Minibinder mutations at a bacterial restriction endonuclease subunit S

Target, restriction endonuclease subunit S: MPEHWAIPALKFLLSTPITDGPHETPVPAEPQDGIVFISAEAVSSGRINFSKAWGYISRADHKRYSRKYKPQQGDIYMVKSGATTGITAMVEDNREFNIWSPLAAIRANSETAPKFLLYALRSTEFQAGVALNWSYGTQQNIGMNVLENLPLPIPPYKEQATIAATLERETARIDALIGKAEQSITLLKERRSAFITAAVTGQIDLRGKQ

Starting binder: MSERDEMEERLEELKELYKRVMKNFVKAGFEDLARQIREGDEEEAEEEKERIRKIYEFLVKVKRKMRALEEKLAS

Predicted complex (target, then binder):
């Protein structure tokens, strides 16, 4: 790590204290009438996948929950409980939604680039700190106060922007390659299924093949 | 898309909604209630019981919509 980097506690890089979603059960709504409500499953891939929403909640609940926390573009969610504890995703647009209690919401201050913070939170060193500080119960979890006090290295703001831009380009390239591989895997699974179906319905004859 | 195809698609959407609410909202409501009772949070537990009632009222409404569509599709 370069000498001119600081190693502050996470809380000093944030504009507000880390918060989370409600710890109560919301009332459900139909998709066309409600607000998308996400939890750990929606962020487990490292991006927010709204098709994996936990459910839809009433506008009344969303309004009430928004007094505590209202999603904002640039916010980072970290899973703080469950099997995927430590995984992060960023809010990439201004769509209307809300989050449930397994997600910690982390908002960079004006001296911290949100994209840099995202990658810093994903670093091996920071994630090791998360893992070493898990609370015990029926599953993994980490308290928001503990998370706020974990250290992470950070350069001056100008370097943050340069580093984040480079990482964004390189991760976008890698993500594109991953996407192509996933598409190929999907097609191969469809071929496997079609072959199995054809064989077991007598559409092809496999007796004597090796 | 035919009117019948649209009704079948809507029926499947309602079935998935019902399953999602049972799996997530009902389960979470009872887990939160159990925790609140264990921790002696009586006021929170009473509020949670009311939310659970609202979840079941929602499920009754979804079930009625499903039955209405099933009736139309059967005719």
């Amino acid at each position: 790590m370069p000498e001119h980097w600081a190693i502050p506690a996470l809380k000093f890089l944030l504009s507000t204290p880390i918060t989370d979603g409600p710890h109560e059960t919301p009332v459900p709504a139909e998709p066309q009438d409600g607000i998308v409500f996400i939890s750990a499953e929606a962020v487990s891939s490292g991006r927010i996948n709204f098709s994996k929403a936990w459910g839809y909640i009433s506008r009344a609940d969303h309004k009430r929950y928004s007094r505590k926390y209202k999603p904002q573009q640039g916010d980072i969610y970290m899973v703080k409980s469950g099997a995927t504890t430590g995984i992060t995703a960023m809010v990439e647009d201004n769509r209307e939604f809300n989050i449930w209690s397994p997600l910690a919401a982390i908002r960079a201050n004006s001296e911290t680039a949100p994209k840099f913070l995202l990658y810093a939170l994903r670093s091996t060193e920071f994630q090791a700190g998360v893992a070493l500080n898990w609370s015990y119960g029926t599953q993994q979890n980490i308290g928001m106060n503990v998370l706020e006090n974990l250290p992470l290295p950070i350069p001056p703001y100008k370097e943050q922007a340069t580093i984040a831009a480079t990482l964004e380009r390189e991760t976008a390239r890698i993500d594109a390659l991953i996407g192509k591989a996933e598409q190929s895997i999907t097609l191969l699974k469809e071929r496997r299924s079609a072959f199995i179906t054809a064989a077991v319905t007598g559409q092809i004859d496999l007796r004597g093949k090796q | 898309m035919s009117e019948r195809d649209e009704m079948e698609e809507r029926l499947e959407e309602l079935k998935e909604l019902y399953k999602r609410v049972m799996k997530n909202f009902v389960k979470a409501g009872f887990e939160d209630l159990a925790r609140q009772i264990r921790e002696g949070d009586e006021e929170e537990a009473e509020e949670e019981k009311e939310r659970i009632r609202k979840i079941y009222e929602f499920l009754v409404k979804v079930k009625r919509k499903m039955r209405a569509l099933e009736e139309k599709l059967a005719s």

All structures and outcomes here are computed from a structural model, so they are plausible but have not been measured.

1. What happens when binder Arg10 changes to Glu and Val21 to Ala, both in helix 1? Prediction: Modelled binding is far weaker than for the starting design, which remains the incumbent. Arg10 forms a salt bridge with target Glu30, and Val21 rests on target Pro28. The mutant cannot be placed reliably; charge repulsion and lost packing are both plausible causes.

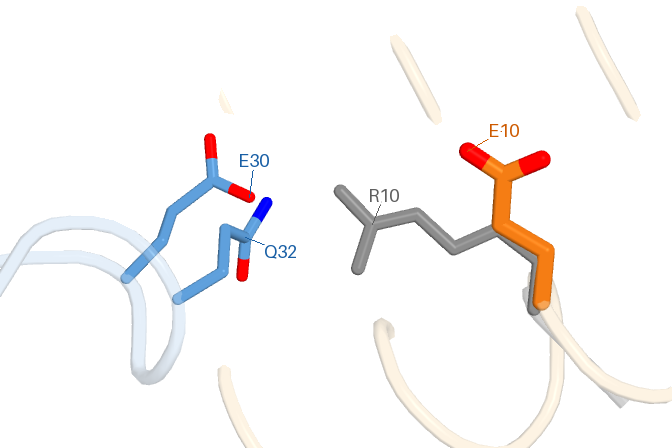
Arg10 to Glu on the earlier pose near target Glu30 and Gln32, with the old side chain gray, the new one orange and target residues blue. Throughout, dashed lines are the polar contacts of just the one model drawn; a bond that most other predictions lack is treated as absent in the text.

2. How does the binder fare with Arg10 to Leu and Glu48 to Lys? Prediction: It is expected to bind far worse. Leucine cannot keep the salt bridge to target Glu30, and lysine replaces a helix 2 carboxylate that hydrogen bonds to target Thr25. The new pose is uncertain, and either loss could matter.

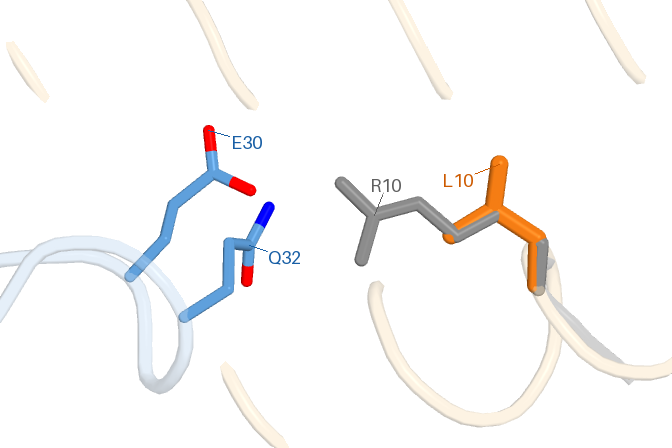
Arg10 to Leu, overlaid on the earlier pose beside target Glu30 and Gln32.

3. What about Glu48 to Met with Phe58 to Leu, in binder helix 2? Prediction: The pair is computed to be unfavorable. Phe58 lies across target Pro28, Ala29 and Glu30. Leucine probably covers less of this loop, and methionine is a poor hydrogen bond partner for target Thr25, though no dependable pose confirms either explanation.

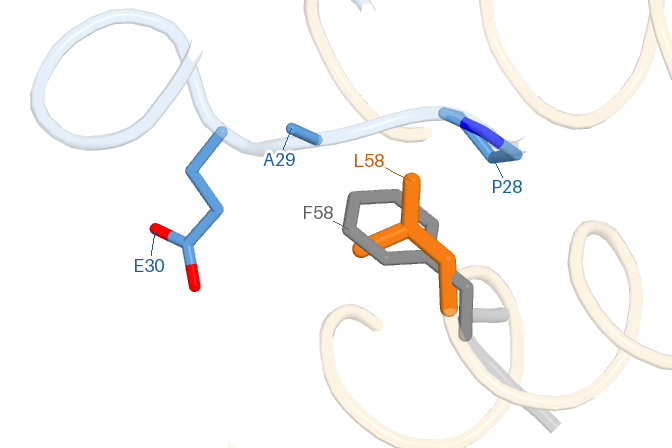
Phe58 to Leu on the earlier pose, with target Pro28, Ala29 and Glu30.

4. What does binder Lys54 to Gly do alone? Prediction: The modelled interaction gets much weaker. Lys54 leans against target Val27, and the mutant has no clear placement. Glycine removes that side chain and may also loosen helix 2, since it forms helices poorly.

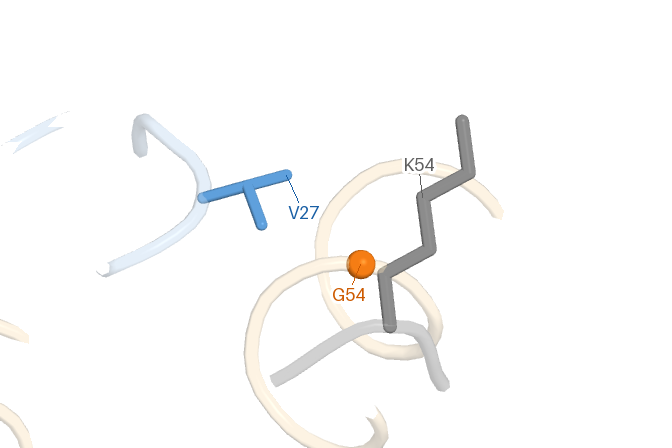
Lys54 to Gly, superimposed on the earlier pose next to target Val27.

5. How do Arg20 to His and Asn24 to Ile affect the binder? Prediction: They are predicted to diminish binding. In helix 1, Arg20 only grazes target Ala53 and Trp54, while Asn24 sits against Trp54 and hydrogen bonds to its backbone. An isoleucine side chain cannot make that bond, a possible cause, but the pose is unresolved and neither mutation is tested alone.

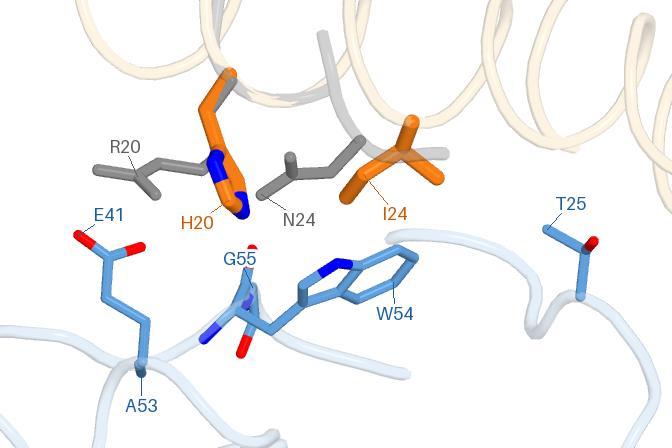
Arg20 to His and Asn24 to Ile on the earlier pose, near target Ala53, Trp54 and Gly55.

6. Suppose binder Arg20 to His comes with Phe25 to His instead? Prediction: This mutant is predicted to bind far worse. From helix 1, Phe25 spans target loop residues Pro26, Val27 and Pro28 and strand residues Trp54, Gly55 and Ile57. A smaller, more polar ring probably suits this largely nonpolar patch poorly, although no trustworthy pose emerges and His20 may contribute.

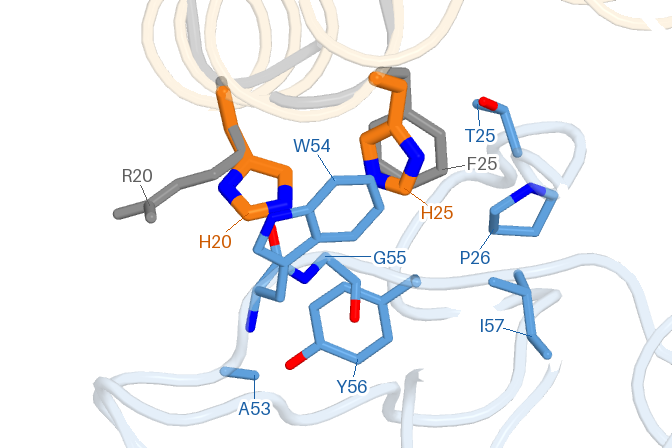
Phe25 to His and Arg20 to His on the earlier pose, with target Pro26, Ala53, Trp54 and Ile57.

7. What follows from Leu14 to Phe and Asn24 to His in binder helix 1? Prediction: Together they are computed to be strongly unfavorable. Leu14 just brushes target Glu30. The mutant's placement is doubtful, but the rings may crowd the interface, or histidine may miss the bond that asparagine makes to the target Trp54 backbone.

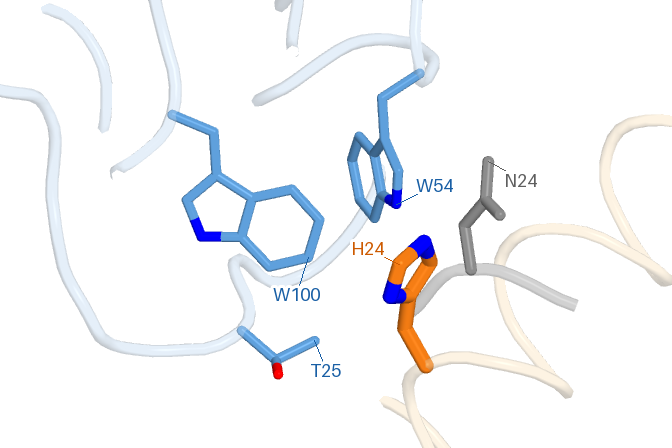
Asn24 to His beside target Thr25, Trp54 and Trp100.

8. How does a binder with Val21 to Lys and Glu48 to Gln compare? Prediction: Its modelled binding falls far below the incumbent's. Lysine puts a charge where valine meets nonpolar target Pro28, and glutamine neutralizes the partner of target Thr25. Either could hurt, and there is no firm pose to distinguish them.

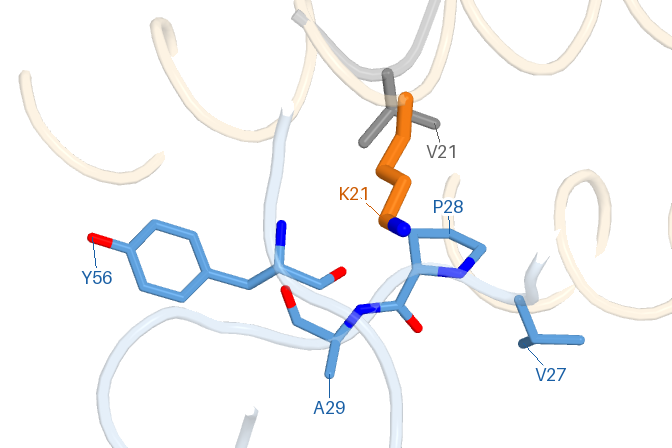
Val21 to Lys, laid onto the earlier pose near target Val27, Pro28, Ala29 and Tyr56.

9. What is the effect of binder Glu6 to Lys and Glu47 to Ser? Prediction: The pair is predicted to boost binding, and this mutant becomes the incumbent. Neither position, in helices 1 and 2 respectively, holds a steady target contact before or after, so contacts do not explain the gain. Less negative charge might ease the approach to target Glu24 and Glu30.

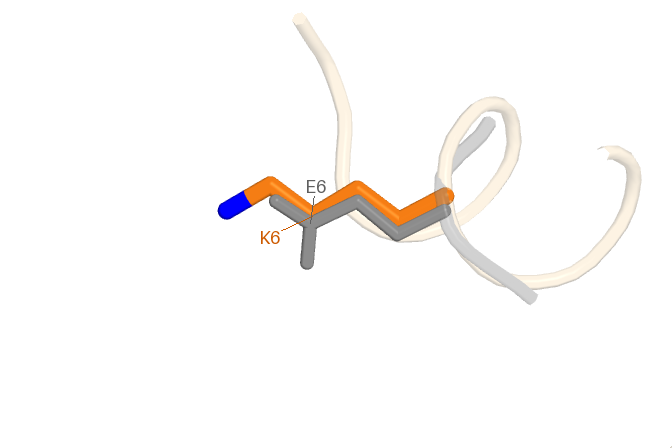
Glu6 to Lys, with no target residue near enough to draw.

10. What does Leu14 to His do to this binder? Prediction: It is computed to be highly unfavorable. Leu14 has only marginal contact with target Glu30, which hardly explains so large a loss, and the mutant's pose is undetermined. Leucine may help hold the binder's own helices together.

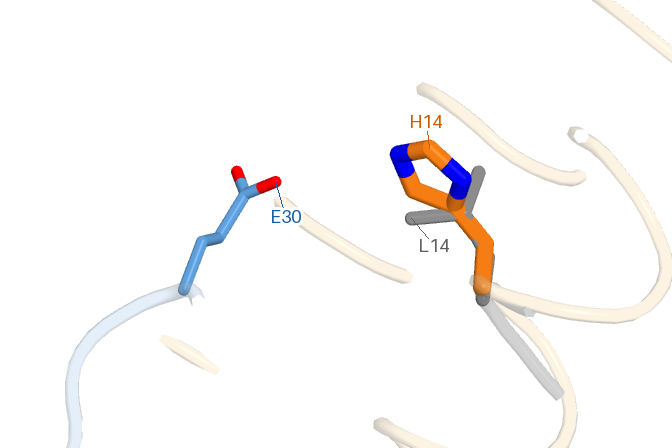
Leu14 to His on the earlier pose, beside target Glu30.

11. What if binder Asp32 to Thr accompanies Phe58 to Leu? Prediction: The modelled interaction gets weaker. Asp32, in helix 1, hydrogen bonds to target Thr25, while Phe58 covers target Pro28 through Glu30. The mutant adopts a different pose in which neither replacement keeps a lasting contact. Both mutants containing Leu58 lose ground, suggesting without proving that the ring matters.

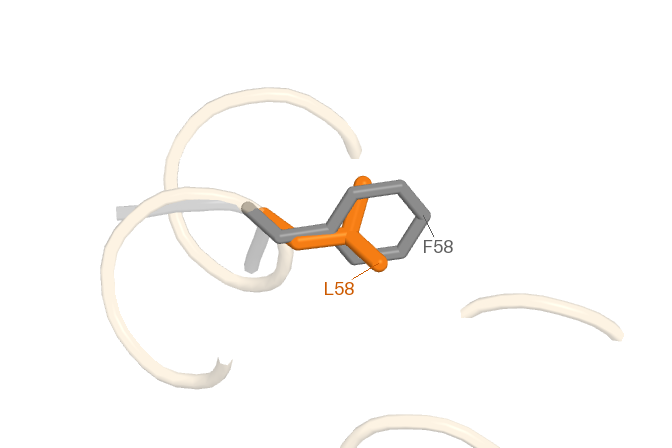
Phe58 to Leu, with the old binder laid onto the new pose and no target residue within drawing range.

12. And binder Asp32 to Gln by itself? Prediction: This mutant is predicted to bind better and takes over as incumbent. The hydrogen bond to target Thr25 gives way to light contacts with target His23, Glu24, Thr25 and Trp100. That bond appears dispensable, and removing a negative charge near Glu24 may be the benefit.

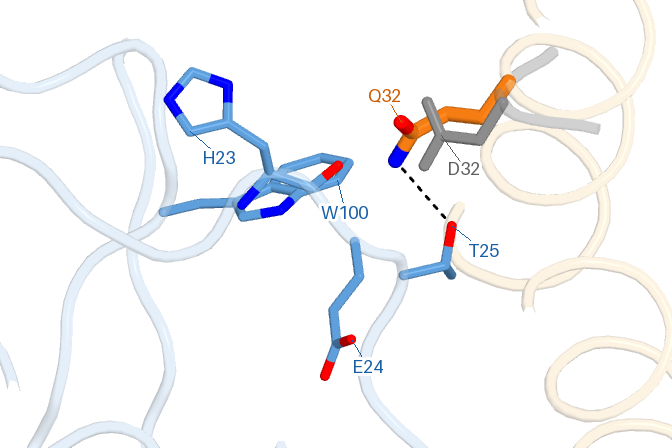
Asp32 to Gln among target His23, Glu24, Thr25 and Trp100.

13. How do Glu48 to Leu and Ile55 to Thr play out in binder helix 2? Prediction: They are expected to diminish binding sharply. Leucine's side chain cannot hydrogen bond to target Thr25, and threonine offers less nonpolar surface than Ile55 sets against target Pro28. With the pose in doubt, both remain possible causes.

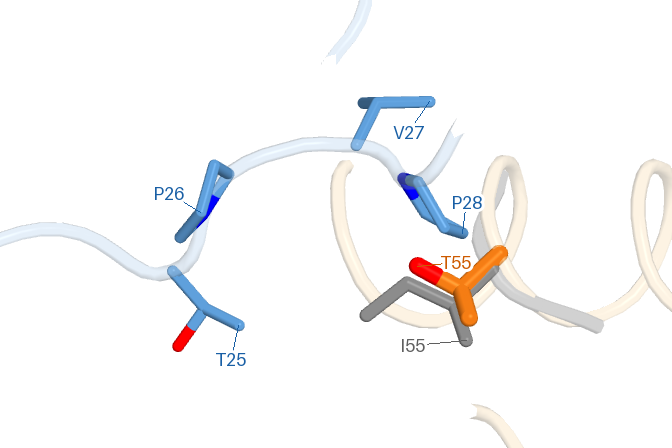
Ile55 to Thr on the earlier pose, alongside target Thr25 through Pro28.

14. What comes of binder Arg51 to Leu? Prediction: Modelled binding becomes much weaker. From helix 2, Arg51 forms salt bridges with target Glu24 and Asp61, lies against Glu24 and Thr25, and hydrogen bonds to target Tyr65 and the Thr25 backbone. The mutant has no reliable pose. Losing this polar network apparently outweighs any relief from the like charge of nearby target Arg64.

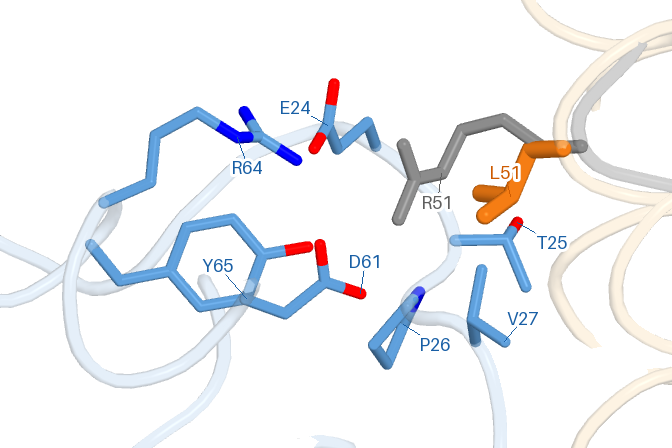
Arg51 to Leu on the earlier pose, with target Glu24, Thr25, Asp61, Arg64 and Tyr65.

15. How does the binder respond to Phe25 to Ile? Prediction: It is predicted to bind far worse. Isoleucine stays hydrophobic, yet the mutant finds no convincing placement. Its shorter, branched side chain probably cannot bridge the target's Pro26 to Pro28 loop and Trp54 strand as the flat ring does.

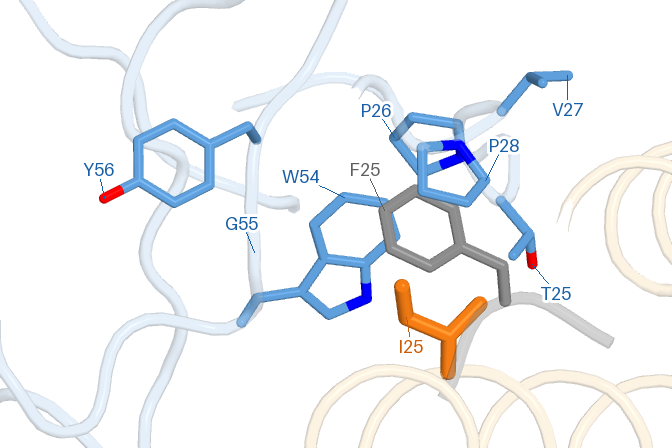
Phe25 to Ile near target Pro26, Val27, Pro28, Trp54 and Gly55.

16. What results from Leu17 to Val and Gln32 to Leu in binder helix 1? Prediction: The modelled interaction gets stronger, making this the incumbent. Val17 keeps Leu17's contact with target Pro31 but leaves target Glu30. Leu32 trades glutamine's glancing contacts for packing against target Glu24. That closer fit may help, though the credit cannot be divided between the mutations.

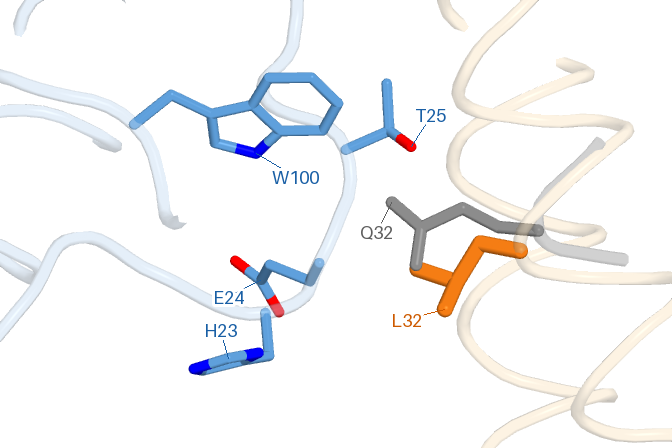
Gln32 to Leu with target His23, Glu24, Thr25 and Trp100.

17. Where do Glu13 to Ile and Lys54 to Glu leave the binder? Prediction: The combination is computed to be very unfavorable, so the incumbent stands. Glu13, in helix 1, skims target Pro31 and Gln32, while Lys54 meets target Val27. The new pose is unclear, but Glu54 may pack poorly or add unwelcome charge near an acidic loop. Ile13 could also contribute.

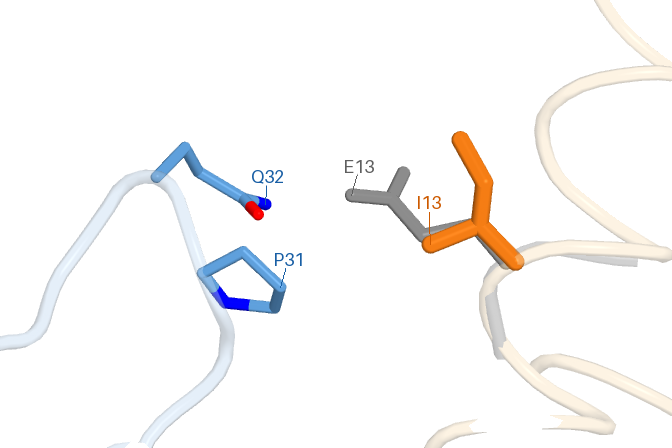
Glu13 to Ile, overlaid on the earlier pose by target Pro31 and Gln32.

The best design overall is mutant 16, which is predicted to bind far better than the start, with a confidently modelled interface. It carries Glu6 to Lys, Leu17 to Val, Asp32 to Leu and Glu47 to Ser.

Final binder: MSERDKMEERLEELKEVYKRVMKNFVKAGFELLARQIREGDEEEAESEKERIRKIYEFLVKVKRKMRALEEKLAS

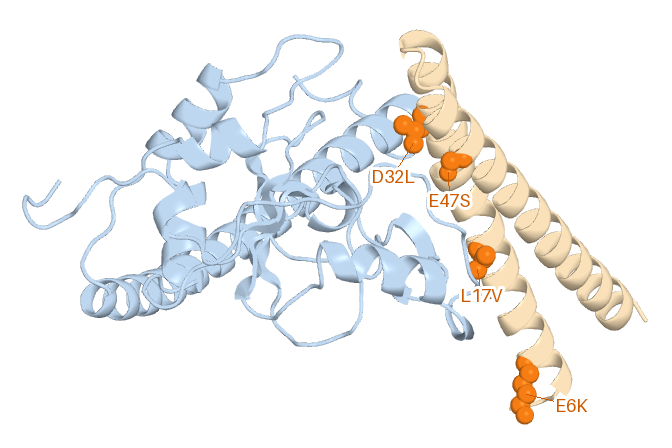
The final complex, with the target pale blue, the binder pale orange and side chains that differ from the start as orange spheres.

The predictions favor a binder that covers the target's Glu24 to Pro31 loop and the neighboring Trp54 strand. Single mutations give the clearest support for binder Phe25 as an aromatic bridge, Arg51 as the partner of target Glu24 and Asp61, Lys54 against target Val27, and Leu14 despite its scant contact.

Paired mutations suggest, less firmly, keeping nonpolar binder Val21, Ile55 and Phe58 around target Pro28, Asn24 at the target Trp54 backbone, and Glu48 at target Thr25. Target Glu30 pairs with binder Arg10 and the untested Lys65.

At binder position 32, the predictions favor glutamine over aspartate, and leucine further still when accompanied by Val17. They also favor Lys6 with Ser47 over two glutamates. They argue against shrinking the nonpolar side chains around target Pro28 or making them polar, putting glycine at binder position 54, and removing the positive charges that face this acidic loop.